The target is a member of the cold-shock DNA-binding protein family, whose small beta-barrel domains bind single-stranded nucleic acids. Its site is a patch of exposed phenylalanines on the strands, bordered by charged and polar side chains.

Target sequence: MATGIVKFFAQDKGFGFITPDAGGPDVFVHISAIGTGSPLQDGQKVSYDVGQDRKTGKSKAENVAVLR

The binder is an antibody Fv, starting from: VH: QVQLVQSGAEVKKPGASVKVSCKASGYSYPDNVMNWMRQAPGQGLEWMGWIVEYFEIIKYADKFQGRVTFTLDTSISTAYMELSRLRSDDTAVYYCAREVIGPIIEEYWGQGTLVTVSS VL: DVVMTQSPLSLPVTLGQPASISCRSSQSLLRSNGNNGLHWYLQKPGQSPQLLIYKASNRASGVPDRFSGSGSGTDFTLKISRVEAEDVGVYYCMQTFQLPFTFGQGTKLEIK

Predicted starting complex, target first:
């Protein structure tokens, strides 16, 4: 489990990026990975697991939850 | 700095398919979305859908579902739009538009590709 | 589909005078974060469209400050404080609140 801050979330498209608290590249998040099914807001603190996309092998966020 | 160059004009017969390419040059951001629009002669703009480069997340406008396919070749920074079972009312200029997603929206359009469908 | 209705459809304007274009949506475009999924484009003669205003009121990079957008919910306005010759073309509003994304019919601005 990792934590980070939502860099931005494009609400019209249902995806965005998380800036990891530990540093490193931004992590892609799709609305389907968010437990509530609700869009994220820019600047929200989140917890997430790092997974991989089956087709591309690129990292993505899974089991995303808003903190506080 | 980012430029989008589309393939040349095409003339097609009804029932055929067309594949329009859109090559990005210059510096490219990893969080881009490629939109596709069209404009019939003398008419307004129509959104066809979009594709996200990294995860093959695609949305097609319902009107084109089943006839349109968006693909990417990331090795040559090129997006493709293929429209099948062409009709005369598919005659239009087709545009790609690359959107940089973030708090500030930047958007770059290709020059357009005229597709003429005539018997 | 969300229907976007522009008025006027034809807008002849004297150089140096203000211009105003209205855009009305068939449903609210206001998101819970306070942003509206409404954008303005200009297509100059013989050119591809270009983004002018995003999220109802934000000028895109390189757009002169004589362009401004306002409104929220269902009613939006694009204003040009002093029309210049380079402003000639067709103006479109576009909603990105709900799929499919849709454009207004266009407003042709021309110098009389």
């Amino acid at each position: 489990m990792a934590t980070g801050i939502v860099k931005f979330f494009a609400q019209d498209k249902g995806f965005g990026f998380i800036t990891p608290d530990a540093g490193g590249p931004d992590v892609f998040v799709h609305i389907s990975a968010i437990g509530t099914g609700s869009p994220l807001q820019d600047g929200q603190k989140v917890s997430y697991d790092v997974g991989q996309d089956r087709k591309t092998g690129k990292s993505k966020a899974e089991n995303v939850a808003v903190l506080r | 700095q980012v430029q989008l160059v589309q393939s040349g004009a095409e003339v097609k017969k009804p029932g055929a398919s067309v594949k329009v390419s859109c090559k990005a040059s210059g510096y490219s951001y990893p969080d881009n979305v490629m939109n596709w629009m069209r404009q019939a002669p003398g008419q307004g703009l129509e959104w066809m859908g979009w594709i996200v480069e990294y995860f093959e997340i695609i949305k097609y406008a319902d009107k084109f579902q089943g006839r349109v396919t968006f693909t990417l070749d990331t090795s040559i920074s090129t997006a493709y739009m293929e429209l099948s079972r062409l009709r005369s009312d598919d005659t239009a200029v087709y545009y790609c538009a690359r959107e940089v997603i973030g708090p500030i929206i930047e958007e770059y359009w290709g020059q357009g590709t005229l597709v003429t469908v005539s018997s | 589909d969300v229907v976007m209705t522009q008025s006027p459809l034809s807008l002849p304007v004297t150089l140096g005078q203000p211009a105003s274009i209205s855009c009305r949506s068939s449903q609210s475009l206001l998101r819970s974060n306070g942003n509206n999924g409404l954008h303005w484009y200009l297509q100059k003669p013989g050119q591809s469209p270009q983004l002018l205003i995003y999220k109802a009121s934000n000028r895109a990079s390189g757009v002169p400050d004589r362009f401004s957008g306002s409104g929220s919910g269902t009613d939006f306005t694009l204003k040009i404080s002093r029309v210049e010759a380079e402003d000639v073309g067709v103006y479109y509003c576009m909603q990105t609140f709900q799929l499919p994304f849709t454009f207004g019919q266009g407003t042709k601005l021309e110098i009389k």

Every structure and binding effect described here comes from prediction, not measurement. Numbering runs sequentially along each chain, without an antibody scheme. Binder residues are marked VH or VL, and unmarked residues belong to the target.

At the start, VH covers the target's Phe8, Phe15, Phe17 and Phe28, while VL meets Gln11 and Asp12. Each step mutates the best design so far, called the template, and is compared with it.

Step 1 puts leucine in place of VL Arg31 and histidine in place of VL Phe101. Predicted recognition of the target is intact. Both original side chains touch Asp12. The leucine keeps only arginine's contact with Gln11, and the histidine merely grazes Lys13. Elsewhere, VL Ser32 gains a hydrogen bond to Gln11 and VH Glu56 loses its salt bridge to Lys55. Neither mutation is kept.

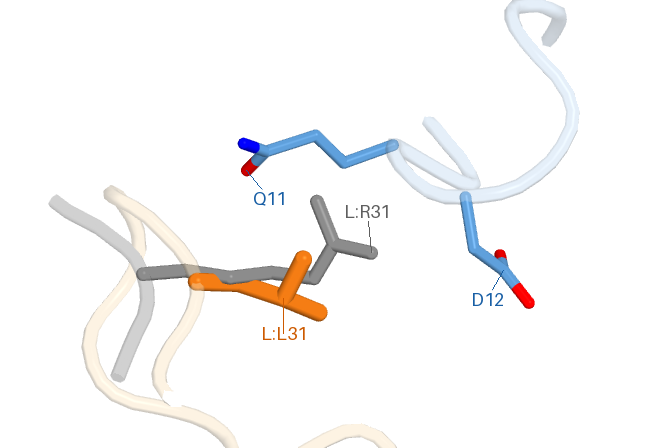
Leucine (orange) in place of VL Arg31 (gray), with target Gln11 and Asp12 (blue). Only one of the repeated predictions is pictured each time, with dashes for its possible hydrogen bonds; only those that persist from model to model count as bonds in the text.

Step 2 puts tyrosine in place of VH Phe55. My read of the prediction: probably no real difference. The ring still lies against Phe28 and Asp53, and now reaches Lys58 and hydrogen-bonds to the Ser59 backbone. Loss of the salt bridge between VH Glu56 and Lys55 may offset this. The template stands.

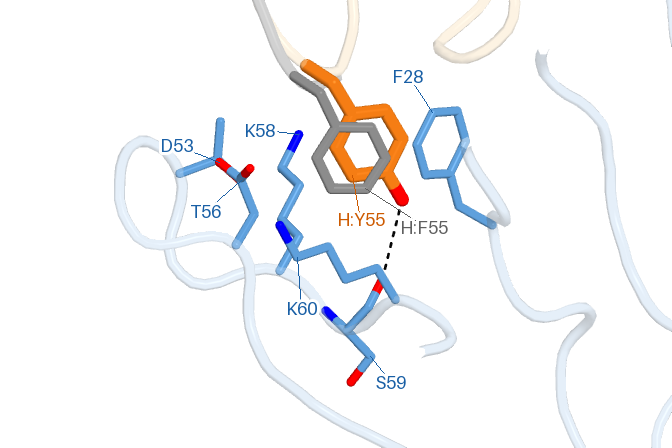
Tyrosine in place of VH Phe55, with target Phe28, Asp53, Lys58 and Ser59.

In step 3, the binder with valine in place of VH Ile101 is a stronger predicted hit than the template. The shorter CDR-H3 side chain gives up Phe8 but holds Lys13 and Phe15, while VH Pro30 comes against Phe17. Less bulk may let the loops settle better on the aromatic patch. This becomes the template.

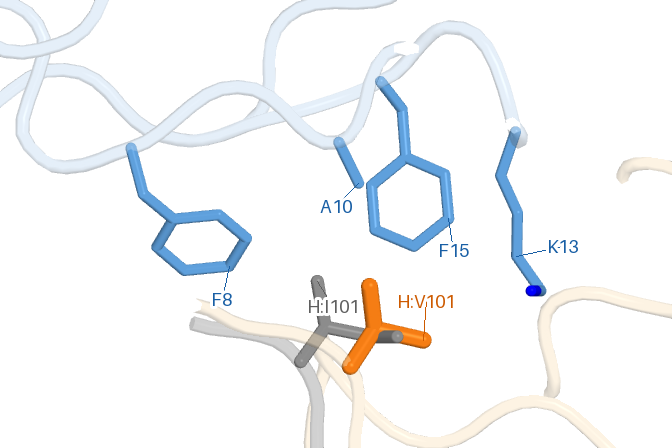
Valine in place of VH Ile101, with target Phe8, Ala10, Lys13 and Phe15.

Step 4 puts arginine in place of VH Val100, and computed affinity is improved. Neither side chain touches the target consistently, so the contacts do not explain the gain. The arginine is carried forward.

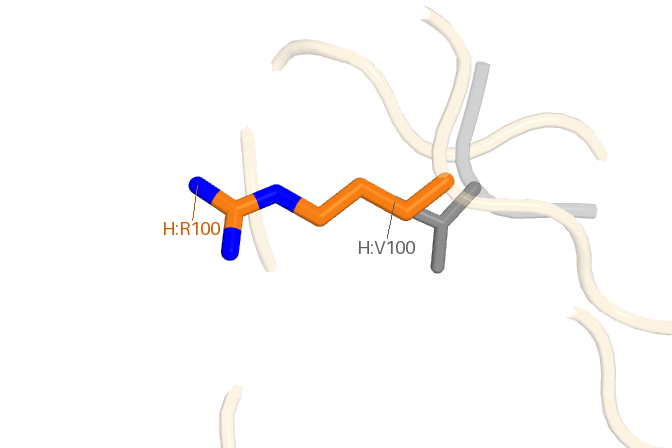
Arginine in place of VH Val100, with no target residue near enough to draw.

Step 5 combines glutamate in place of VL Arg31 with tyrosine in place of VL Thr96. Judged against the template, the pair confers diminished predicted binding. The glutamate still touches Gln11 but brings a negative charge near Asp12, and the tyrosine presses on that aspartate where threonine only brushed it. Repulsion or crowding could be responsible, but the two mutations cannot be separated here. Both are dropped.

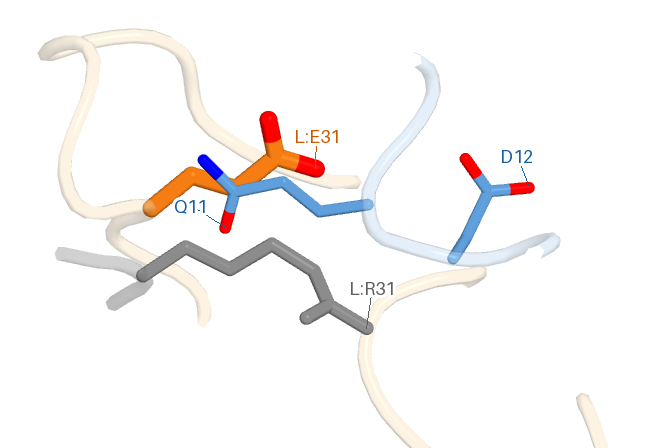
Glutamate in place of VL Arg31, with target Gln11 and Asp12.

In step 6, with methionine in place of VL Asn33, the modelled interaction is weakened. Asparagine rests against Gln11, whereas methionine contacts Gln41 instead. A small amide probably suits this polar edge better than a long hydrophobic chain, and the asparagine stays.

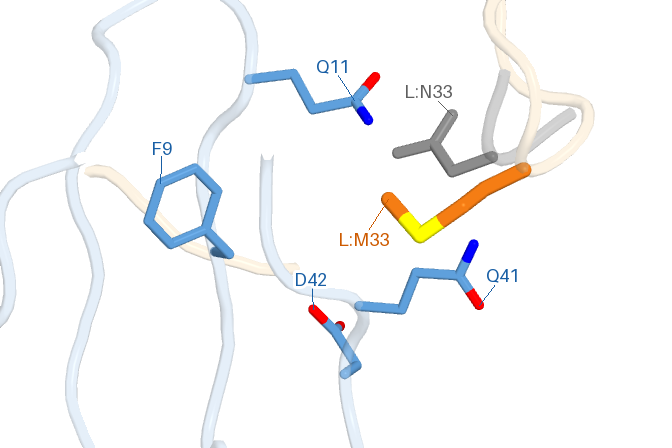
Methionine in place of VL Asn33, with target Phe9, Gln11, Gln41 and Asp42.

Step 7 puts asparagine in place of VH Pro30, and predicted recognition is unchanged. Either residue touches Phe17 from CDR-H1. VH Val101 picks up Ala10 while VH Asp31 lets go of Phe17, apparently an even trade. The template keeps proline.

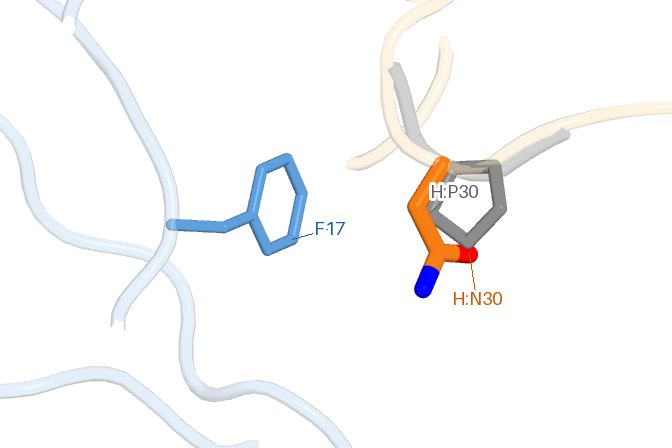
Asparagine in place of VH Pro30, with target Phe17.

Step 8 puts tyrosine in place of VH Glu99. The prediction reads as a large loss in affinity. Glutamate forms a salt bridge with Lys13, despite lying near the like-charged Asp12. The tyrosine variant cannot be placed reliably on the target, so its contacts are unknown. The salt bridge may be an anchor, though the added bulk could also matter. Glutamate is retained.

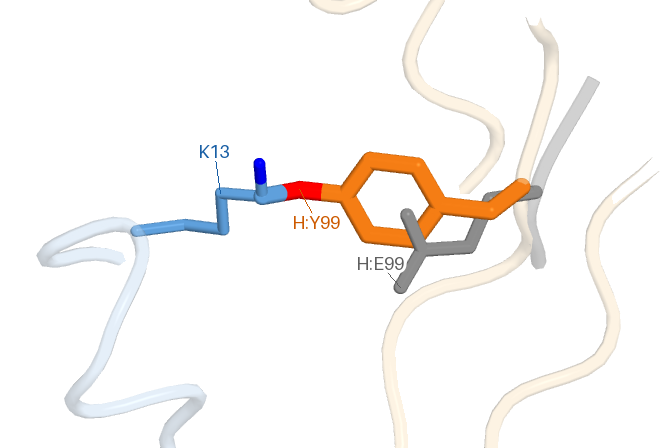
Tyrosine in place of VH Glu99, with target Lys13.

In step 9, the binder with tyrosine in place of VH Val52 is predicted to be comparable to the template. Valine touches only Phe15, while the ring spans Phe15 and Phe28, but VH Asp31 loses Phe17. Wider coverage at one position need not help the whole, and the mutation is set aside.

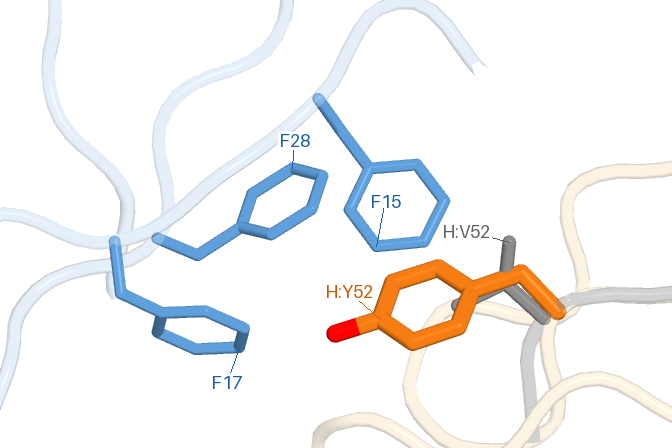
Tyrosine in place of VH Val52, with target Phe15, Phe17 and Phe28.

Step 10 puts methionine in place of VH Phe55, and expected affinity improves. Both side chains lie among Phe28, Asp53, Lys58 and Lys60, and the neighbouring VH Tyr54 now reaches Phe28 too. A flexible thioether may fit between the aromatic ring and the lysine stems more easily than a rigid phenyl group. Methionine joins the template.

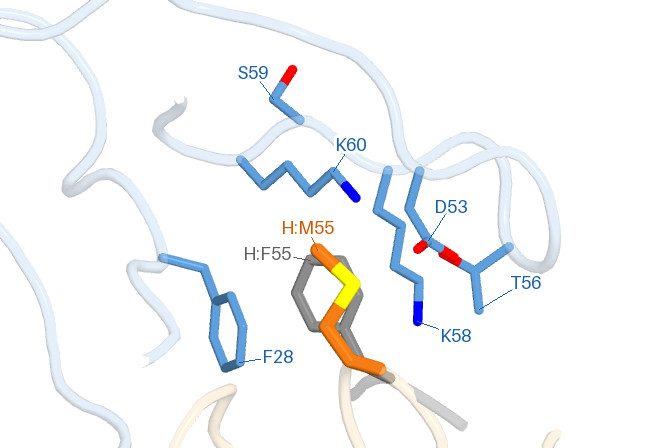
Methionine in place of VH Phe55, with target Phe28, Asp53, Lys58 and Lys60.

Step 11 puts lysine in place of VL Thr96, which diminishes computed binding relative to the template. Threonine sits against Asp12. Lysine might seem a natural partner for that acid, but it loses the contact and ends up near Lys13, where repulsion is likely. Threonine stays.

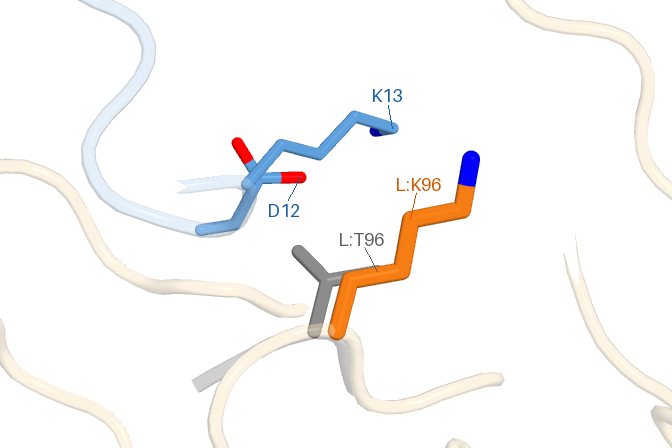
Lysine in place of VL Thr96, with target Asp12 and Lys13.

In step 12, with arginine in place of VH Tyr54, the predicted interaction is greatly weakened. The backbone hydrogen bond to Lys58 survives, but the side chain leaves Phe28 and Lys58 for Phe17, which VH Pro30 no longer touches. A long cation may be unwelcome beside Lys58 and disturb its neighbours as it moves away. The mutation is discarded.

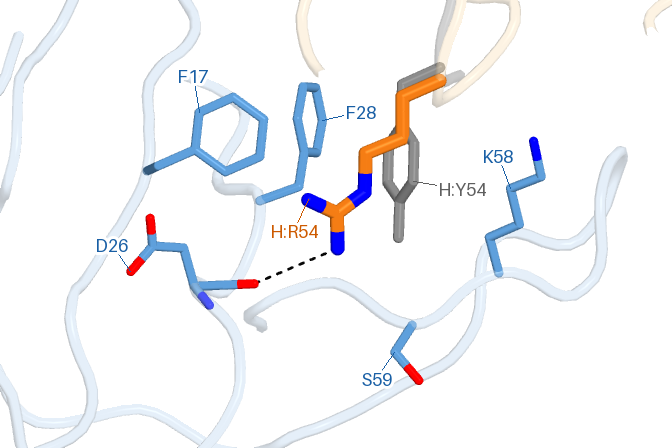
Arginine in place of VH Tyr54, with target Phe17, Phe28 and Lys58.

Step 13 combines leucine in place of VH Val52 with histidine in place of VL Arg31. Predicted recognition is better. Leucine extends from Phe15 to Phe28, and histidine keeps arginine's contacts with Gln11 and Asp12. Meanwhile VH Asp31 loses Phe17, and VH Val101 loses a contact with Phe8 present in the current template. Neither mutation can be credited alone, especially as tyrosine at VH 52 also reaches Phe28 without benefit. Both are carried forward.

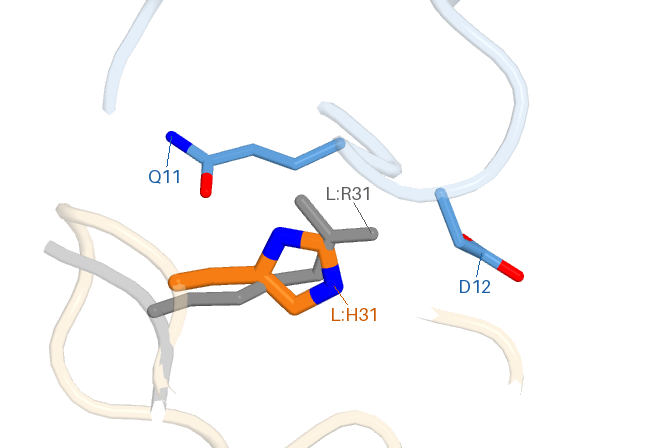
Histidine in place of VL Arg31, with target Gln11 and Asp12.

Step 14 puts aspartate in place of VH Glu56. I read the model as showing probably no real change in affinity. The shorter acid loses Thr56 but still touches Lys55 and keeps its backbone hydrogen bond to it, which suggests that side-chain length matters little. The template is unchanged.

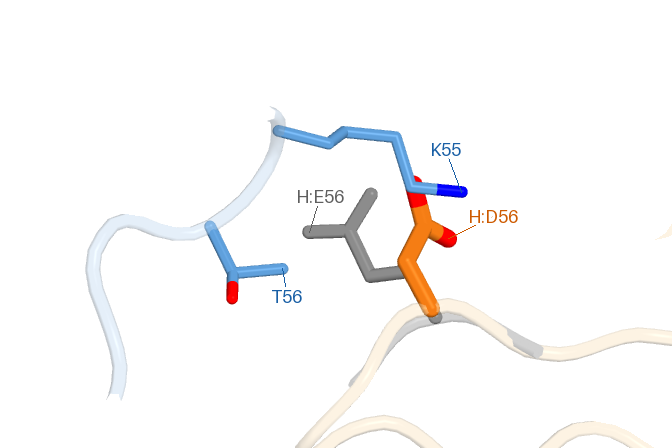
Aspartate in place of VH Glu56, with target Lys55 and Thr56.

In step 15, the binder with glutamate in place of VH Met55 is a weaker predicted hit. Glutamate keeps Phe28 and Asp53 but loses Lys58 and Lys60. Its charge sits close to Asp53, and the likely repulsion seems to outweigh new contacts elsewhere, such as VH Ile57 against His30. Methionine stays.

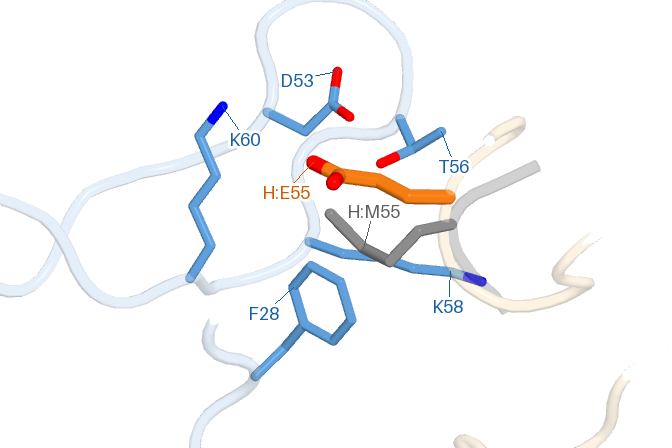
Glutamate in place of VH Met55, with target Phe28, Asp53, Lys58 and Lys60.

Step 16 puts aspartate in place of VH Tyr54, and computed affinity is unaltered. Aspartate stays against Lys58, exchanging the backbone hydrogen bond for a salt bridge. VH Met55 loses Lys58, and VH Asp31 shifts from Phe8 to Phe17. The charge pair may make up for what is lost. The template keeps tyrosine.

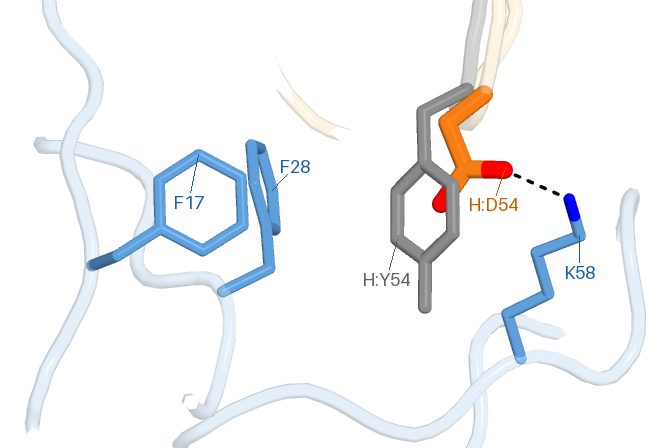
Aspartate in place of VH Tyr54, with target Phe17, Phe28 and Lys58.

The best design of the series is the template from step 13: VH: QVQLVQSGAEVKKPGASVKVSCKASGYSYPDNVMNWMRQAPGQGLEWMGWILEYMEIIKYADKFQGRVTFTLDTSISTAYMELSRLRSDDTAVYYCARERVGPIIEEYWGQGTLVTVSS VL: DVVMTQSPLSLPVTLGQPASISCRSSQSLLHSNGNNGLHWYLQKPGQSPQLLIYKASNRASGVPDRFSGSGSGTDFTLKISRVEAEDVGVYYCMQTFQLPFTFGQGTKLEIK

It differs from the start by VH Leu52, VH Met55, VH Arg100, VH Val101 and VL His31. Its predicted binding is far better than that of the start, and its interface is modelled with confidence.

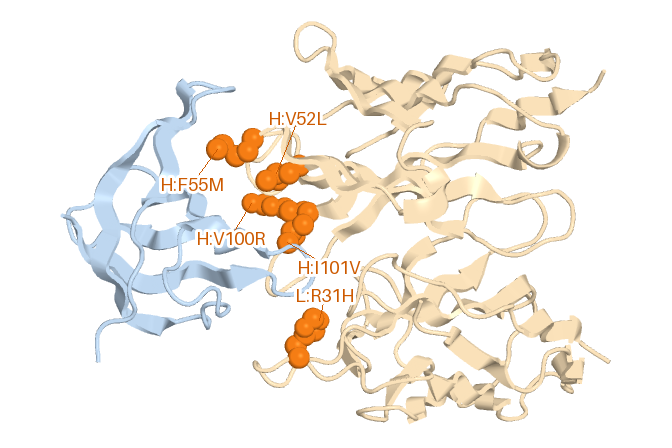
The whole final complex, with the target pale blue, the binder pale orange and the side chains that differ from the start as orange spheres.

For this target, the predictions favor moderately sized hydrophobic side chains over the phenylalanine patch: valine at VH 101 against Phe15 and methionine at VH 55 against Phe28. Leucine at VH 52 bridges those rings and is favored together with histidine at VL 31. Tyrosine at VH 52 or VH 55 adds nothing. Arginine is preferred to valine at VH 100, for no evident structural reason.

Around the patch, they favor glutamate at VH 99 paired with Lys13, and small polar residues at VL 33 and VL 96 facing Gln11 and Asp12. VH 54 accepts tyrosine or aspartate beside Lys58, and VH 56 accepts either acid. The choices to avoid are tyrosine at VH 99, methionine at VL 33, and charges that match a nearby target residue: arginine at VH 54, glutamate at VH 55, lysine at VL 96 and possibly glutamate at VL 31.